Engineer: The target is a bacterial CENP-V/GFA domain-containing protein: MTTFHGSCHCGSVRYEADIDLAAGTVKCNCSICTKLRFWAFIVAPTAFHLLQGQETLRDYRFGAQRDGHAFCSVCGIHVFTTVAAGPFVAVTVASLDDLPVDALMAAPVRYIDGRNDNWHTAPAEVRHL

The starting design is a 63-residue minibinder: NGNISIDELERLMLEDVGGKDAEYYRRAAAELRRIEAEDPEEARRIARKMYVYFEILAARKNQ

The two are predicted to dock like this:
Amino acid sequence: MTTFHGSCHCGSVRYEADIDLAAGTVKCNCSICTKLRFWAFIVAPTAFHLLQGQETLRDYRFGAQRDGHAFCSVCGIHVFTTVAAGPFVAVTVASLDDLPVDALMAAPVRYIDGRNDNWHTAPAEVRHL
Amino acid sequence: NGNISIDELERLMLEDVGGKDAEYYRRAAAELRRIEAEDPEEARRIARKMYVYFEILAARKNQ
Repeated sequence: MTTFHGSCHCGSVRYEADIDLAAGTVKCNCSICTKLRFWAFIVAPTAFHLLQGQETLRDYRFGAQRDGHAFCSVCGIHVFTTVAAGPFVAVTVASLDDLPVDALMAAPVRYIDGRNDNWHTAPAEVRHL
Repeated sequence: NGNISIDELERLMLEDVGGKDAEYYRRAAAELRRIEAEDPEEARRIARKMYVYFEILAARKNQ
């Protein structure tokens, strides 16, 4: 497990997260994940530390969903999602600054058919995710 | 596992954990029970999602 650093684009939001790359990442085809291009490492809340920008972050939630999608209010970049009312943090891969590309590409990807509420099944199509 | 009860999910998440992590899991289970009182099907849907993410985390801890 290694500590990685991430940020939004404008630099107002900065965080660090302890990530095990071998555990891999998650992608999902539900409506919000499609719009976010959701691709994330799942970590425990105690492995995630916001360093800067708490006042700049905004938290988007909708319907009966308990996920909080955190984005920078200055530049709009989605940086993490608090999953299922907070017992998990999904750290946005695209917002990580020091993740070696080769290590990222070696990490497995778990595809979730969230559109159909099939959490253990990959969607029929994943090439656009 | 297609449908896990909230009681079973909480027990599984709290196995061999304490401190701040345990508090997060207890809070999440309490929220699920509040949702279940109003919409049992939605609570089951959320619990399935939590279980998958918990499985991902648990695999990391076993490494």

Where does it sit?

Analyst: Its second and third helices cover a hydrophobic target patch around Ile42, Val83, Pro87 and Phe88. The site also includes Thr46, Trp119, His120 and the charged Arg66, Asp67, Arg110 and Asp117. Every structure and binding effect here is a computational prediction, not a measurement.

Engineer: Each mutation goes into the baseline, the best binder so far. Tyr53 rests against target Ile42, Val83 and Phe88. Does the Y53F mutant hold on more tightly?

Analyst: Seemingly not; its predicted grip loosens sharply. No reliable pose emerges, so contacts cannot explain why. Only a hydroxyl is removed, which suggests that group matters.

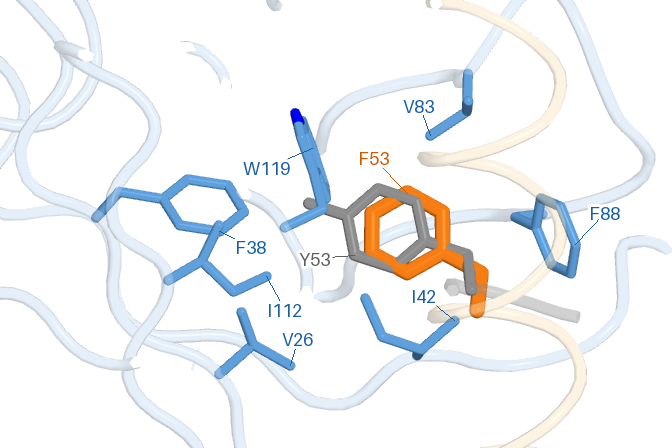
Y53F, with the old side chain gray, the new one orange, and target residues including Ile42, Val83 and Phe88 blue. Each close-up shows one of several predicted models, with close polar atoms joined by dashes; the text follows the consensus of the predictions, so the two can differ.

Engineer: Binder Arg48 forms a salt bridge with target Asp117, and Arg60 touches target Asp20 and Ala23. In which direction do R48K and R60G together push binding?

Analyst: Upward, by prediction, making this the baseline. Lys48 keeps the bridge and adds target Trp119, while Gly60 only grazes Asp20. Binder Ile56 now reaches Ala23, perhaps using the vacated space, but neither mutation can take sole credit.

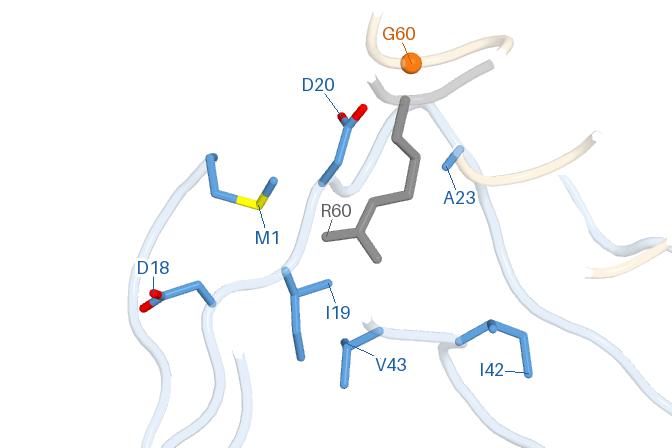
R60G near target Asp20, Ala23 and Ile42.

Engineer: Binder Glu23 has no lasting target contact. How does E23P affect the bound state?

Analyst: It is greatly stabilised in the model, and this becomes the baseline. Pro23 also stays off the target, but binder Met13 gains target Phe88 and Ile56 gains target Val26, while the Lys48 bridge goes. Proline restricts the backbone and may settle the first turn of helix 2.

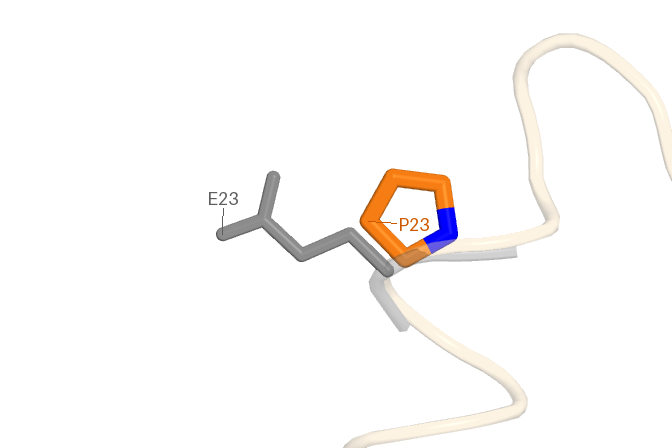
E23P, with no target residue close enough to draw.

Engineer: Binder Arg45 touches target Asp117, and Leu57 lies against target Ile42, Val43, Ala44 and Phe88. Does R45N with L57W weaken or strengthen the association?

Analyst: Neither, as computed, so the baseline stands. Asn45 keeps Asp117 and hydrogen-bonds to target Trp119; Trp57 keeps all but Ala44. Both may be tolerated, or their effects may cancel.

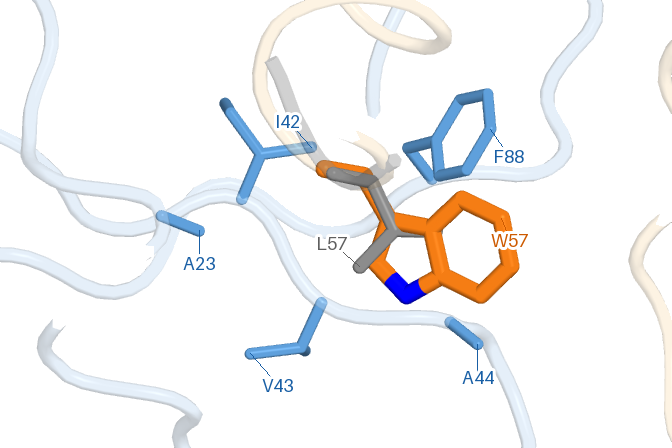
L57W near target Ile42, Val43, Ala44 and Phe88.

Engineer: Lys20, in a binder loop, leans on target Thr46. Quick check on K20D: gain, loss, or wash?

Analyst: A predicted wash, and it is not kept. The shorter aspartate hardly reaches Thr46, so that lysine contact probably contributes little.

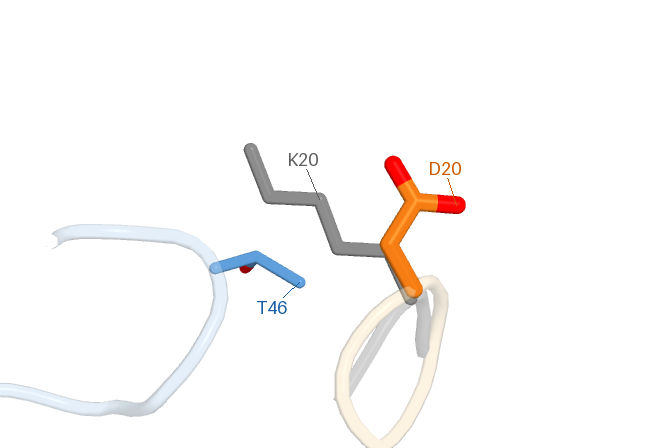
K20D beside target Thr46.

Engineer: Back to binder Arg45, against target Asp117. Does R45A tighten the hold?

Analyst: Seemingly not; the modelled grip loosens. Ala45 makes no steady contact, and binder Met50 loses target Pro87 and Phe88. Since asparagine keeps the Asp117 contact in a neutral mutant, reach or polarity may matter more than charge.

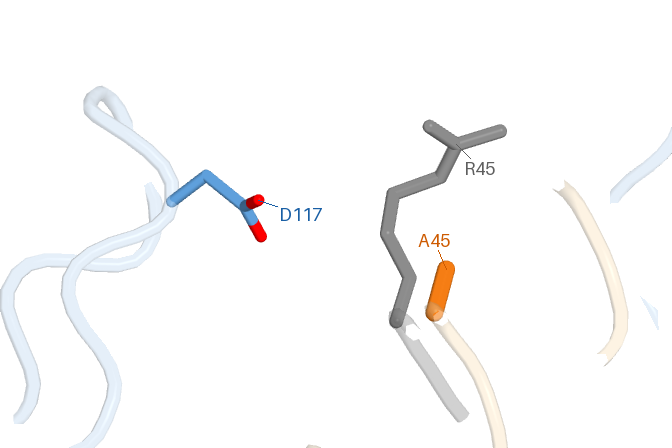
R45A beside target Asp117.

Engineer: Which way does Y53M push binding, replacing the tyrosine on target Ile42, Val83 and Phe88?

Analyst: Downward, in the prediction. Met53 keeps Ile42 and Phe88 but misses Val83. Given the phenylalanine result, hydrophobicity alone seems insufficient here.

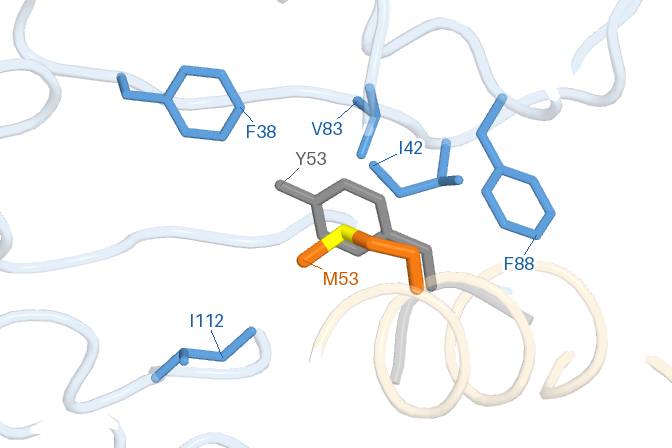
Y53M among target Ile42, Val83 and Phe88.

Engineer: Binder Tyr25 covers target Pro87 and Phe88. What does Y25L do to the bound state?

Analyst: Its computed stability is about the same, so tyrosine stays. Leu25 retains only Pro87, suggesting that this position's contact with Phe88 is dispensable.

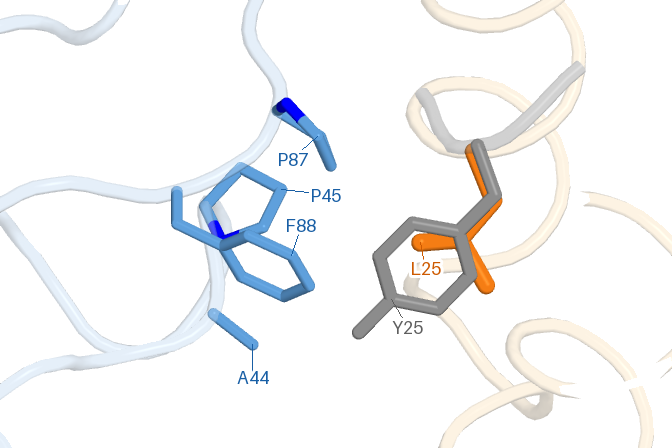
Y25L near target Pro87 and Phe88.

Engineer: Binder Glu31 touches target Ala85, while Lys49 bridges to target Asp67 and touches Trp119. Does E31M with K49L weaken or strengthen the association?

Analyst: It is predicted to weaken it. Met31 keeps Ala85; Leu49 keeps Trp119 and adds target Val83, but loses the salt bridge. Two hydrophobic replacements may suit this partly charged region poorly, though their effects cannot be separated.

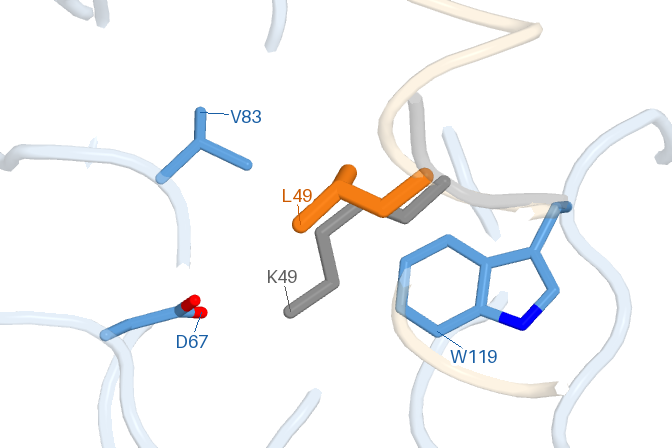
K49L near target Asp67, Val83 and Trp119.

Engineer: Binder Phe54 meets target Phe88. Is F54W a gain, loss, or wash?

Analyst: A wash in the model, leaving the baseline unchanged. Trp54 still meets Phe88, and the larger ring apparently adds little.

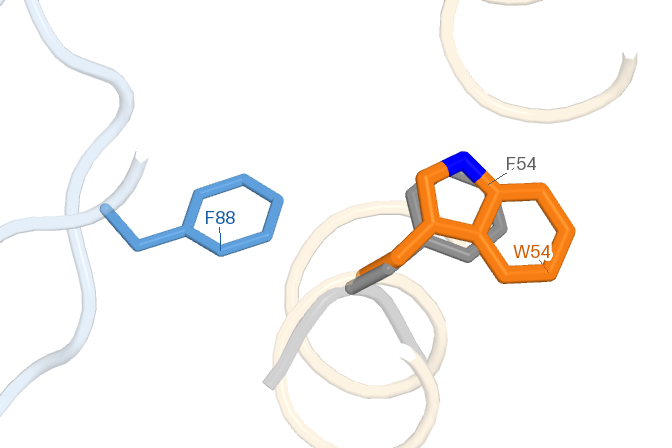
F54W beside target Phe88.

Engineer: Gly2, in the binder's opening loop, just brushes target His120. Does G2A hold on more tightly?

Analyst: Seemingly not; its expected grip loosens. Ala2 brushes His120 too, while a few contacts elsewhere vanish, including binder Lys48 with target Trp119. The local contacts offer no explanation, although glycine's backbone freedom might matter.

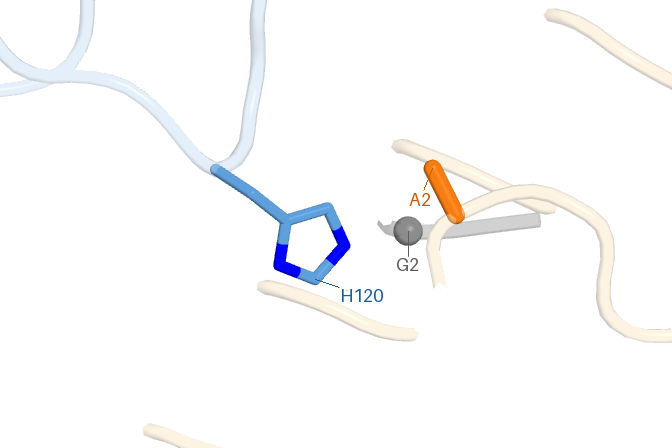
G2A beside target His120.

Engineer: Binder Glu42 skims target Ala64 and Gln65, and Val52 sits against target Ile112, Trp119 and His120. Where do E42H and V52S together push binding?

Analyst: Nowhere; predicted binding stays put, as does the baseline. His42 has no stable contact. Ser52 keeps only Trp119 but hydrogen-bonds to its backbone, possibly offsetting the lost packing.

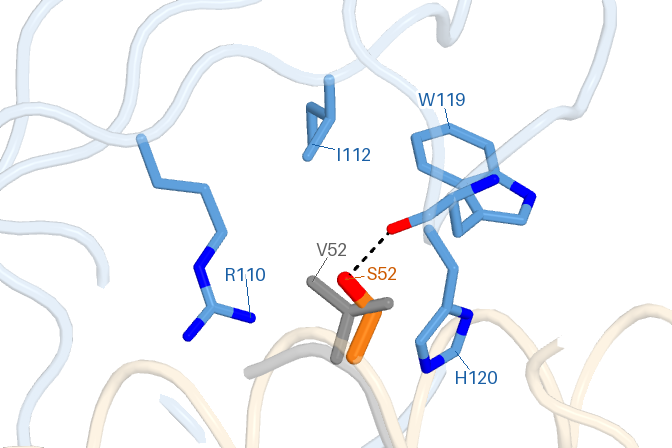
V52S near target Ile112, Trp119 and His120.

Engineer: V52W replaces that same valine, against the same target residues. How does the bound state respond?

Analyst: It is destabilised, as modelled. Trp52 touches target Val26, Arg110, Ile112 and Trp119, with a hydrogen bond to the Trp119 backbone. However, binder Glu55 loses its bridge to Arg110, and binder Tyr51 loses target His120. The bulky ring probably disrupts its neighbours.

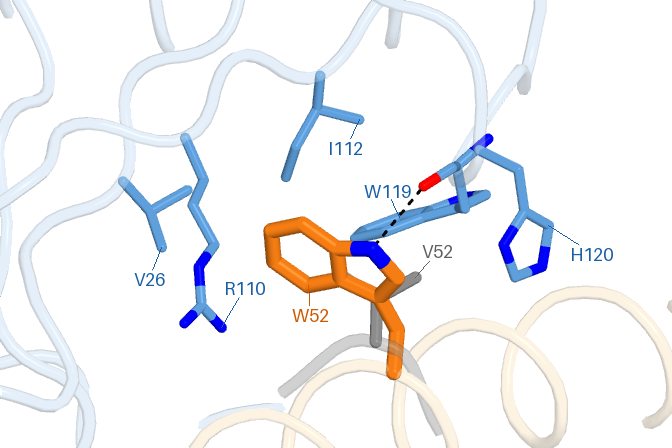
V52W among target Val26, Arg110, Ile112, Trp119 and His120.

Engineer: Val17, in binder helix 1, makes no consistent target contact. Does V17L weaken or strengthen the association?

Analyst: It strengthens the predicted association and joins the baseline. Leu17 reaches target Phe88, binder Met13 adds target Pro87, and binder Glu38 bridges to target Arg66. One extra carbon plausibly lets helix 1 close against the hydrophobic loop.

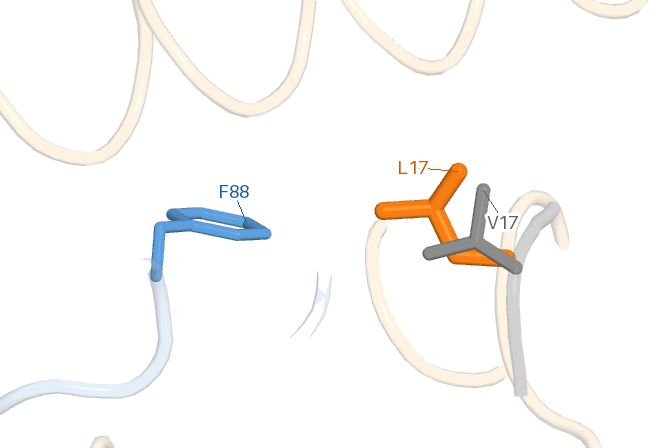
V17L beside target Phe88.

Engineer: Binder Tyr24 lies on target Pro45 and Thr46. Y24F: gain, loss, or wash?

Analyst: A computed wash, so it is not carried forward. Phe24 keeps both contacts, suggesting the ring does the work here.

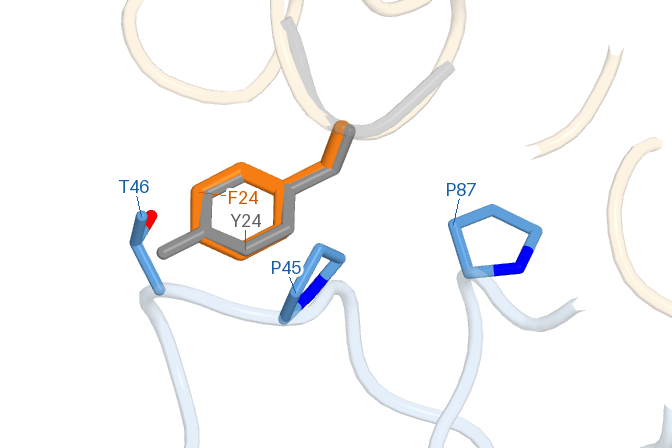
Y24F near target Pro45, Thr46 and Pro87.

Engineer: Binder Lys49 pairs with target Asp67 and touches Trp119. Does K49R grip more tightly?

Analyst: Seemingly not; its predicted grip stays similar, and lysine remains. Arg49 keeps Trp119 without the salt bridge, so losing that bridge is unlikely by itself to explain the E31M and K49L result.

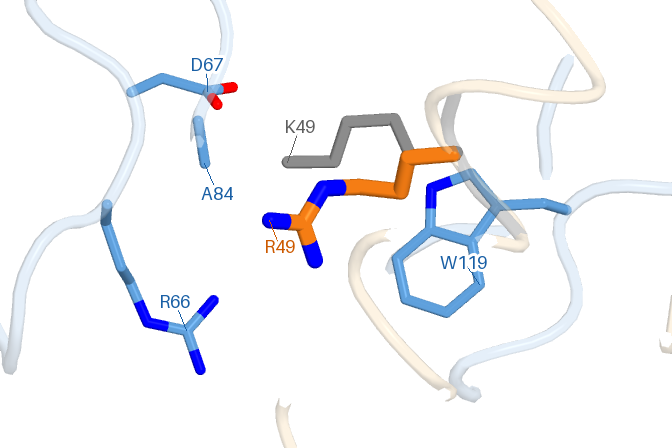
K49R near target Arg66, Asp67 and Trp119.

Engineer: Binder Asp21 touches target Pro45 and hydrogen-bonds to Thr46's side chain and backbone. Tyr53 sits on target Ile42, Val83 and Phe88. Which way does D21N with Y53F push binding?

Analyst: Steeply downward, by prediction. Asn21 keeps both hydrogen bonds and Phe53 all three partners, but binder Met13 and Leu17 come away from Phe88. Y53F is the likelier cause, given its effect alone, though the contacts reveal no partner for the hydroxyl.

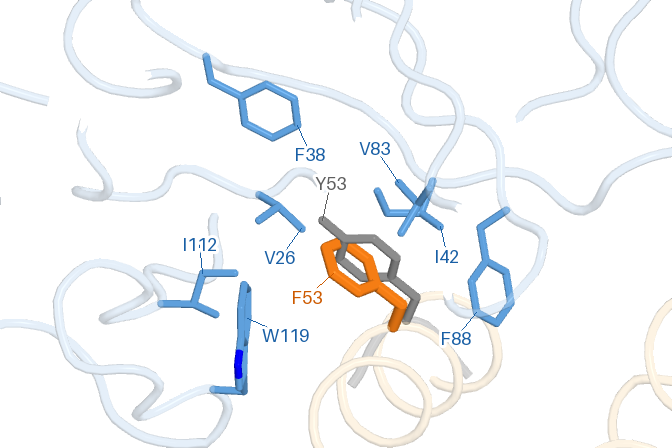
Y53F among target Phe38, Ile42, Val83 and Phe88.

Engineer: The binder's terminal Gln63 grazes target Ala22. How would you characterise the impact of Q63F?

Analyst: The bound state's modelled stability is essentially unaltered, so glutamine stays. Phe63 finds no steady partner, suggesting this end contributes little.

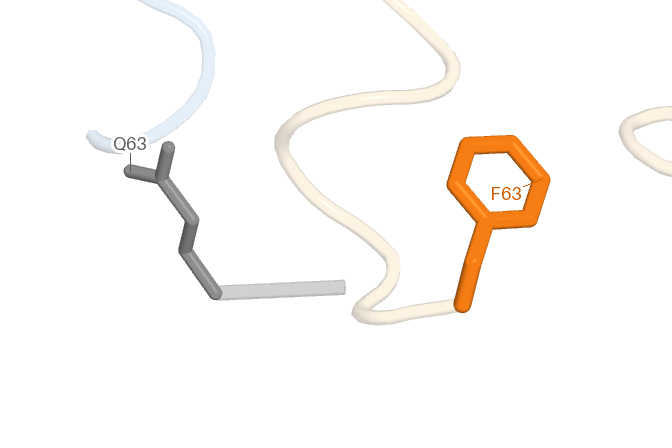
Q63F, with the old binder laid onto the new pose and no target residue close enough to draw.

Engineer: Which design ranks best overall?

Analyst: The one carrying V17L, E23P, R48K and R60G. It is predicted to bind far better than the start, with a confidently modelled interface: NGNISIDELERLMLEDLGGKDAPYYRRAAAELRRIEAEDPEEARRIAKKMYVYFEILAAGKNQ

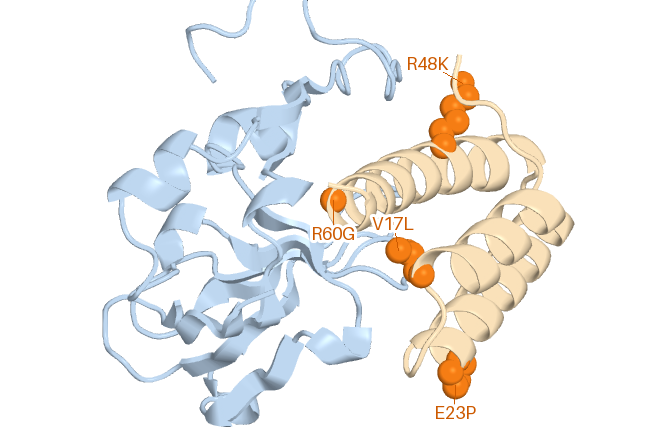
The final complex, with the target pale blue, the binder pale orange and side chains differing from the start as orange spheres.

Engineer: What does this target want from a binder?

Analyst: The predictions favor hydrophobic cover around target Phe88, supplied by binder Met13, Leu17, Met50, Phe54 and Leu57, with tyrosine specifically at 53. Binder Asp21 hydrogen-bonds to target Thr46, beside an aromatic ring at binder position 24, and binder Glu55 pairs with target Arg110.

Along the binder, they also favor proline at 23, Lys48 together with Gly60, a compact side chain at 52, a polar one at 45 that reaches target Asp117, and possibly a positive charge at 49. They disfavor phenylalanine or methionine at 53, tryptophan at 52, alanine at 2 or 45, and making 31 and 49 hydrophobic together.